# Shaping a nanobody against a LytTr domain protein

Our target is a LytTr DNA-binding domain-containing protein from Sphingobacteriaceae.

Target sequence: MKIRKDMNALIIAQEISESRNQETMRGTENHIFIRDTNVIRRLKLDDILFAEAMGDYVKLHTQEKLYAIHTKLKTVEERLPSCSFLRIHRSYIVALNKIDTFQGGSLQIGSRFLPVSDTYKKILNVRMNIL

Starting nanobody, numbered sequentially along the chain: QVQLVESGGGLVQTGDSLRLSCAASGRTSSIATLGWFRQAPGKERELVAAINWDGSGTYYADFAKGRFTISRDNAKNMLYLRMSSLKPEDTAVYYCAASRDGVISIKAGEYDYWGQGTQVTVSS

Predicted structure:
């Protein structure tokens, strides 16, 4: 009967739309929101070079600007996608696709050299796509 | 506030060695990175060597590798640069610099504290 088929098609369309909305929310997230002073600011994940713990703040180093947010490094580690970011030190999280060199326990991002703790060296080597 | 005071500069001949010292005072517990920069006349300051204060890493510029050694004495709040096999190209004012960040940077603008500099002149 046409009415029953139309209702089934509508139900399927709604399920597809909800699945796409869920997938869109999960698969297209390319940003995070931070509290920058009195402003909630959108920050593209691709702009983040590394995060640095400093007292009660985490400094997010980006290509253009430094943002200090009142949070713990562990919270930042949990919120950043683990496929793209890795903790390398009690004080540092890096964007894997921003690493220029790694030698002698230090990794380079642009003009910056960050220490890698012994605890994290094995996982860093695994996560780097070394030929 | 942190104050940095360099000493040990002077006039030496090609091939000589020289040891620079930098004394840190004030709120030194806030220091995470220390380094030596140099500036020759008409040139920008360039990083020579740097060290994380906790011992986690060191950096040497290519021209310094094999000839210069950076070291620290945390108990005395001292930073050292031993320079050997000196060349006329090493003639410059040498600056001690410190940062509150544990990130070593080759950019001078990322350092929070600076000494007044000590002249090193290497004659032919």
């Amino acid at each position: 009967m046409k009415i029953r088929k139309d209702m089934n098609a509508l139900i399927i369309a709604q399920e597809i739309s909800e699945s796409r909305n869920q997938e869109t929310m999960r698969g297209t997230e390319n940003h995070i929101f931070i509290r920058d002073t009195n402003v909630i600011r959108r920050l593209k994940l691709d702009d983040i070079l590394f995060a640095e713990a400093m007292g009660d703040y985490v400094k997010l180093h980006t290509q253009e600007k430094l943002y200090a947010i009142h949070t713990k490094l562990k919270t930042v580690e949990e919120r950043l996608p683990s496929c793209s970011f890795l903790r390398i030190h009690r004080s540092y999280i890096v964007a894997l696709n921003k690493i220029d060199t790694f030698q002698g326990g230090s990794l380079q991002i642009g003009s910056r050299f960050l220490p890698v703790s012994d605890t994290y060296k094995k996982i860093l080597n695994v996560r780097m796509n070394i030929l | 506030q942190v104050q940095l005071v360099e000493s040990g500069g002077g006039l030496v001949q090609t091939g000589d060695s020289l040891r620079l010292s930098c004394a840190a005072s004030g709120r030194t517990s806030s220091i995470a990175t220390l380094g030596w920069f140099r500036q020759a006349p008409g040139k920008e300051r360039e990083l020579v060597a740097a060290i994380n204060w906790d011992g986690s890493g060191t950096y040497y510029a290519d021209f310094a590798k094999g000839r210069f050694t950076i070291s620290r004495d945390n108990a005395k709040n001292m930073l050292y640069l031993r320079m050997s096999s000196l060349k006329p190209e090493d003639t410059a004012v040498y600056y001690c610099a410190a940062s509150r960040d544990g990130v070593i940077s080759i950019k001078a603008g990322e350092y929070d504290y600076w000494g007044q500099g000590t002249q090193v002149t290497v004659s032919s």

Every structure and effect here is computed rather than measured, with each effect reflecting how a structure prediction model rates the interface.

## CDR2 and the target's Phe113 strand

Here is the call for our first mutant, S56H: predicted binding is flat. In the nanobody's CDR2, Ser56 rests against the target's Pro115, whereas histidine only grazes that proline and His89. A salt bridge appears between binder Asp54 and target Arg90, but with no net benefit, so the starting design remains the current lead.

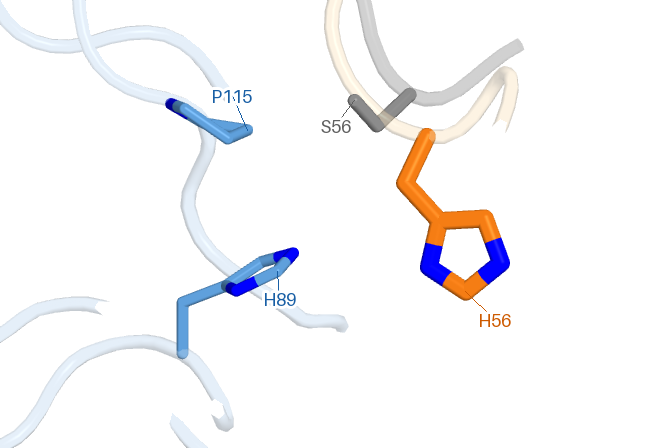
S56H beside target His89 and Pro115, with the old side chain in gray, the new one in orange and target residues in blue. Here and below, any dashes link polar atoms that lie close in one sampled model; the text goes by what most predictions agree on, which may be fewer bonds.

Per the model, binding after Y59F moves neither up nor down. Either ring at this CDR2 position lies against the target's Phe113, which suggests that the tyrosine hydroxyl adds little. Elsewhere, binder Val103 and Glu110 ease away from target Leu114 and Arg112, respectively. We keep the tyrosine.

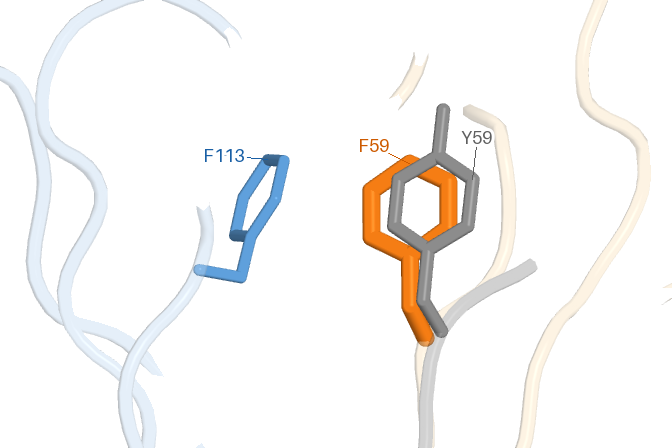
Y59F next to the target's Phe113.

## CDR3 at the target's Tyr92

Computed for G102L: much tighter binding to the target. This CDR3 glycine only skims the target's Glu52, Tyr92 and Pro115. Leucine settles against Pro115, and its backbone hydrogen bonds to Tyr92. It probably covers nonpolar surface that glycine leaves bare, and it may also steady the loop. This mutant becomes the current lead.

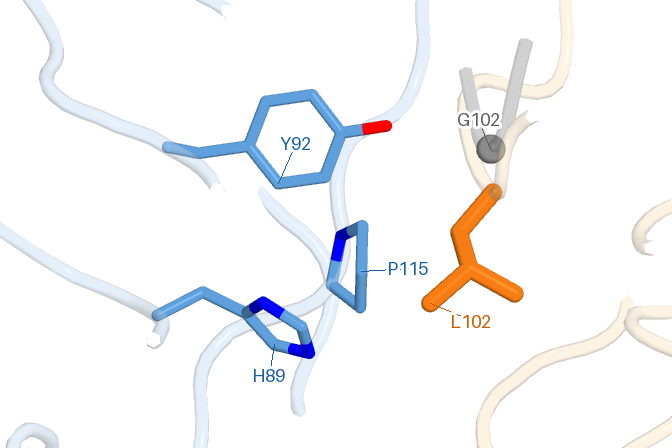
G102L among the target's His89, Tyr92 and Pro115.

## Along the target from Ser111 to Pro115

Now take Y59H and I106L together. Here is the call: predicted binding is sharply up. Binder His59 leans on target Phe113, as the tyrosine does. In CDR3, Leu106 retains isoleucine's backbone hydrogen bond and close fit with Ser111, in a target loop, and also reaches Phe113. That extra reach is a plausible explanation, but we cannot divide the credit between the mutations. Both go into the current lead.

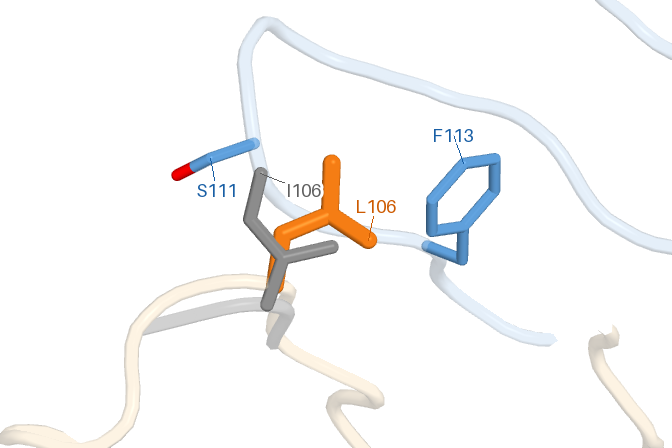
I106L with the target's Ser111 and Phe113.

With L106R, modelled binding moves far downward relative to the current lead. Arginine preserves the backbone bond to target Ser111 and still meets Phe113, but the snug fit against Ser111 goes. Although binder Ile104 gains contact with Phe113, a long, charged side chain seems a poor substitute for compact leucine. We keep Leu106.

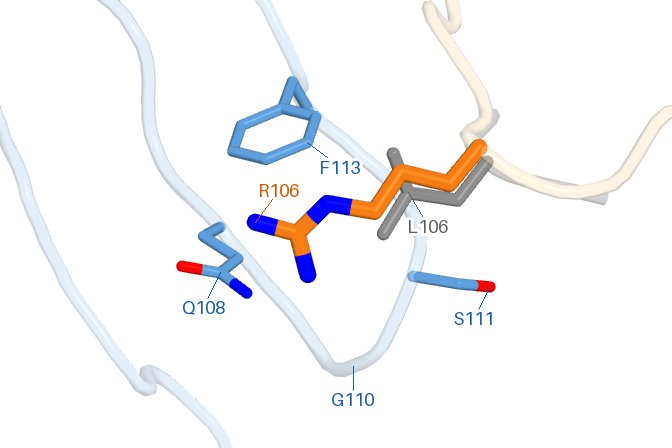
L106R near the target's Gln108, Gly110, Ser111 and Phe113.

For I104T, the computation gives much weaker binding. Ile104, in CDR3, pairs its backbone with that of target Phe113. The model cannot place this mutant reliably, so we have no new contacts to read. Perhaps the smaller, more polar threonine supports the loop less well. Isoleucine stays.

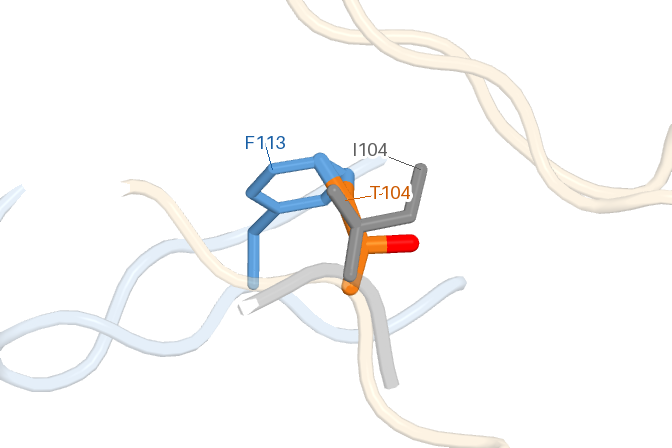
I104T beside the target's Phe113.

At the same position, here is the call for I104F: predicted binding is far down. The backbone bond survives, and the new ring meets target Phe113. However, binder Leu102 comes off Pro115, while binder Asp101 trades contact with Glu52 for a salt bridge to Lys59. The larger residue may unsettle the rest of the loop, and we leave it behind.

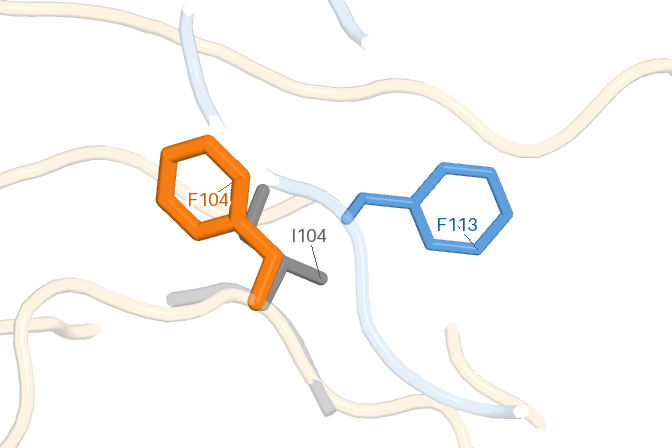
I104F shown with the target's Phe113.

Per the model, binding after H59Y plus S105T moves steeply downward. The restored tyrosine sits against target Phe113 just as histidine does, and CDR3's Thr105, like serine, only brushes target Ser111 and Arg112. These contacts don't explain the drop, and we cannot assign it to either mutation. Neither is carried forward.

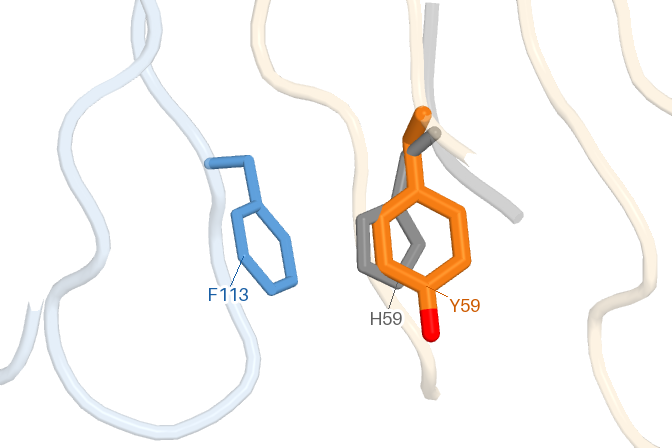
H59Y alongside the target's Phe113.

Computed for S56F: much weaker binding. In the current lead, Ser56 makes only glancing contact with target Pro115, and phenylalanine presses closer. That sounds helpful, so the contact alone doesn't account for the loss. Histidine is tolerated here in the starting design, though its ring is smaller and more polar. We stay with serine.

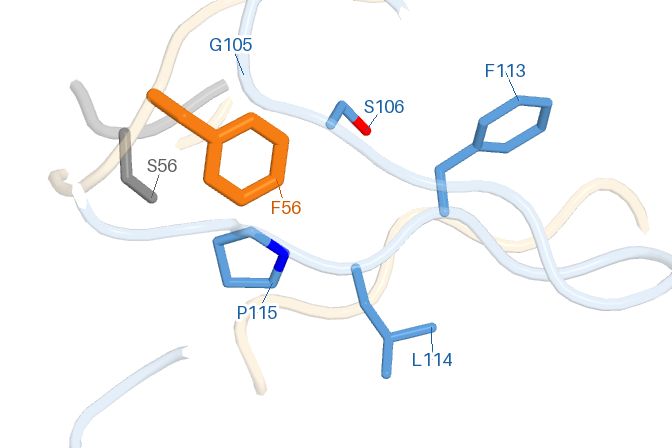
S56F amid the target's Gly105, Ser106, Phe113, Leu114 and Pro115.

## CDR3 from the target's Met54 across to Ser111

Here is the call for R100G: expected binding is flat. Arginine and glycine alike sit at the fringe of the target's Met54. Removing so large a side chain without effect suggests that it does little at the interface. The current lead is unchanged.

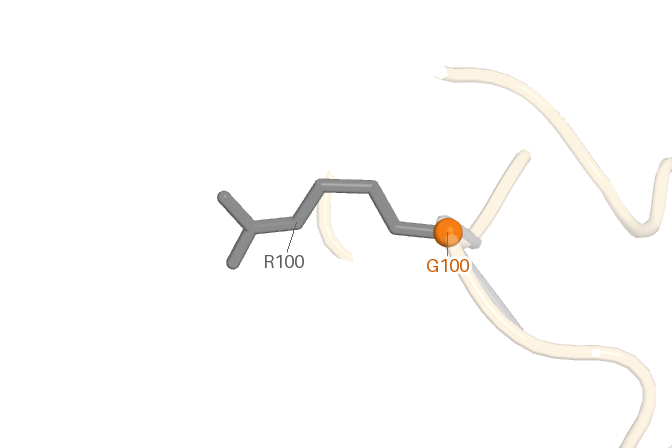
R100G, with no target residue close enough to draw.

After D101Y, the model has binding moving strongly downward. Binder Asp101 lies against target Glu52, putting like charges together. Tyrosine removes that repulsion, contacts Met54 and hydrogen bonds to Lys59. Yet next door, binder Leu102 loses its backbone bond to target Tyr92, so making room for the ring may cost more than it returns. We set this mutant aside.

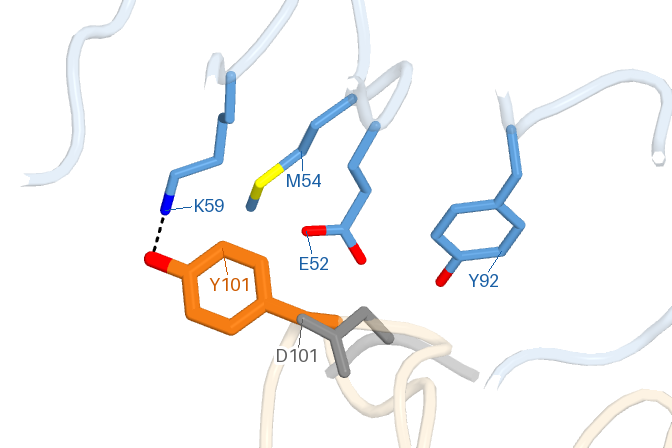
D101Y with the target's Glu52, Met54, Lys59 and Tyr92.

For S105N, the computed result is much weaker binding. Binder Ser105 has only light contact with target Ser111 and Arg112, yet with asparagine the predicted complex becomes too uncertain to interpret. Both mutants that enlarge this serine fare poorly, hinting at limited room or a sensitive loop shape, though the threonine comes with a second mutation. Serine stays.

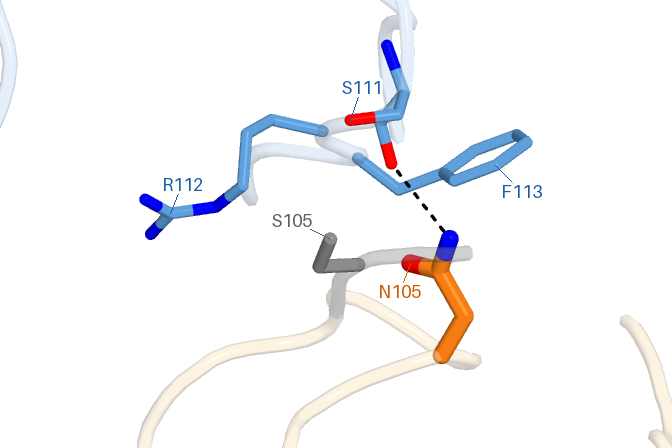
S105N near the target's Ser111, Arg112 and Phe113.

The call for R100S is that predicted binding stays about level. Arginine's faint contact with target Met54 disappears, and serine finds no lasting partner. As with glycine, the side chain looks dispensable, but we gain nothing and the current lead keeps Arg100.

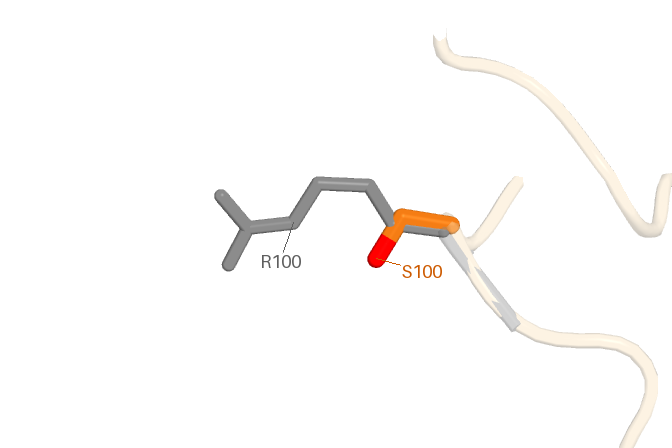
R100S, with no target residue within drawing range.

Per the model, binding after D101S moves upward. The negative charge beside target Glu52 is gone, and serine hydrogen bonds to both Glu52 and Tyr92. Binder Val103 also gains a backbone bond to Tyr92 and contact with Leu114. Remember that tyrosine removes the charge too, so the benefit probably depends on a side chain small enough to fit. This mutant becomes the current lead.

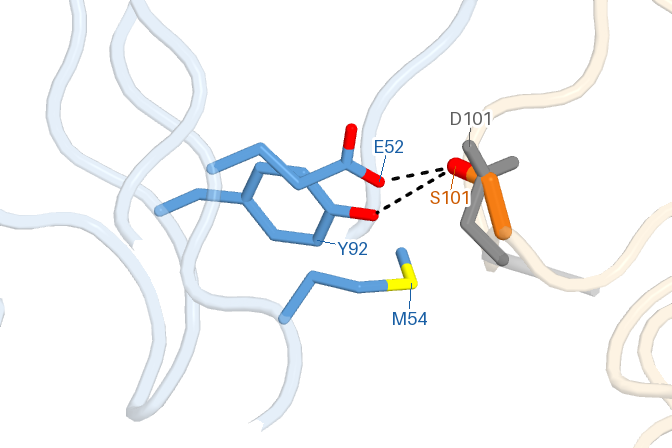
D101S beside the target's Glu52, Met54 and Tyr92.

Computed for L102I: far weaker binding to the target. Isoleucine still covers the target's Tyr92 and Pro115, but the backbones of binder residues 102 and 103 both lose their hydrogen bonds to Tyr92, and Val103 slips off target Phe50. Isoleucine branches closer to the backbone, which may pull the loop out of alignment. We keep leucine.

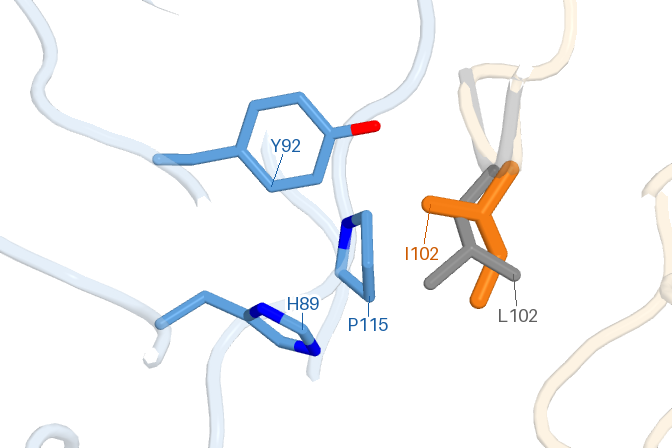
L102I among the target's His89, Tyr92 and Pro115.

Here is the call for L106Y: predicted binding is heavily down. Leucine spans target Ser111 and Phe113, but with tyrosine the nanobody shifts position. Residue 106 now lies along target Gln63, Glu64 and Lys65, pairing backbones with Glu64, and binder Val103 loses its bond to Tyr92. The ring may be too bulky for the original site, and we do not keep it.

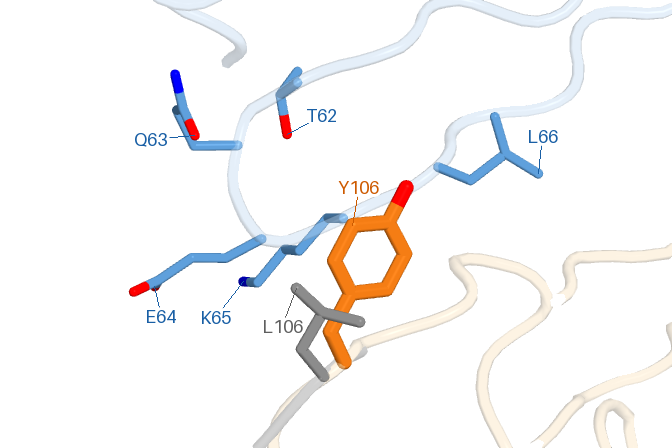
L106Y by target Thr62, Gln63, Glu64, Lys65 and Leu66, with the old binder laid onto the new pose.

With L106N, modelled binding moves downward, though less steeply. Asparagine is close to leucine in size and preserves both the backbone bond and the fit against target Ser111. It loses Phe113, however, and binder Ile104's new contact with that ring apparently fails to compensate. A polar amide seems less suited to this aromatic neighbor, so leucine stays.

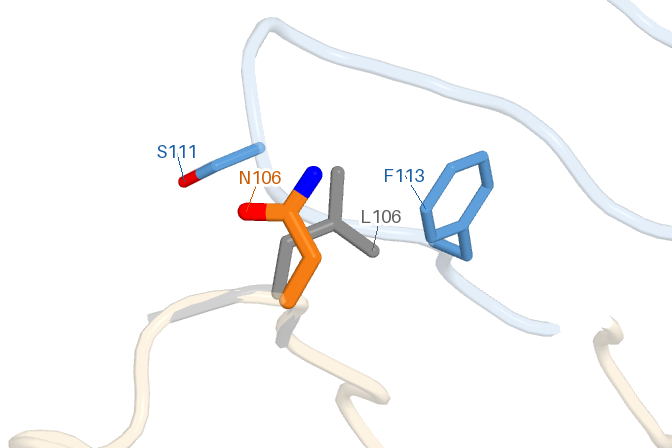
L106N with the target's Ser111 and Phe113.

## The interface as a whole

Our best design carries Y59H, D101S, G102L and I106L. It is predicted to bind far better than the starting nanobody, and the model is confident about its interface.

Final sequence: QVQLVESGGGLVQTGDSLRLSCAASGRTSSIATLGWFRQAPGKERELVAAINWDGSGTHYADFAKGRFTISRDNAKNMLYLRMSSLKPEDTAVYYCAASRSLVISLKAGEYDYWGQGTQVTVSS

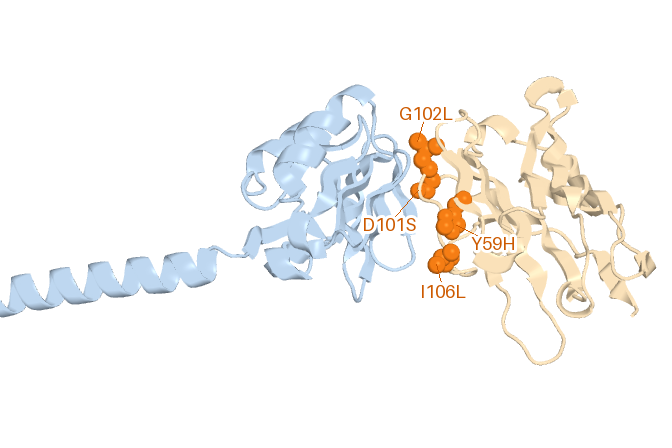
The final complex, with the target in pale blue, the binder in pale orange and side chains that differ from the start as orange spheres.

So what does this target want? The predictions favor a CDR3 whose backbone hydrogen bonds to the target: binder residues 102 and 103 to Tyr92, 104 to Phe113, and 106 to Ser111. Along that stretch, they favor aliphatic side chains of particular shapes. Binder Leu102 covers Tyr92 and Pro115, Val103 nestles among Phe50, Tyr92, Arg112 and Leu114, and Leu106 spans Ser111 and Phe113. At 104, isoleucine does best of the residues tried.

Around that core, the model prefers a small, neutral hydrogen bonder at binder position 101, facing target Glu52. The best design also sets His59 against target Phe113, Lys107 against target Ser111, and Glu110 in a salt bridge with target Arg112, although none of these is tested alone. Position 100 tolerates much smaller residues.

On the binder, the predictions argue against large rings at 56, 101, 104 and 106, polar replacements at 104 and 106, isoleucine at 102, and probably anything larger than serine at 105. Above all, they favor side chains that fit while leaving the loop's backbone bonds and neighboring contacts intact.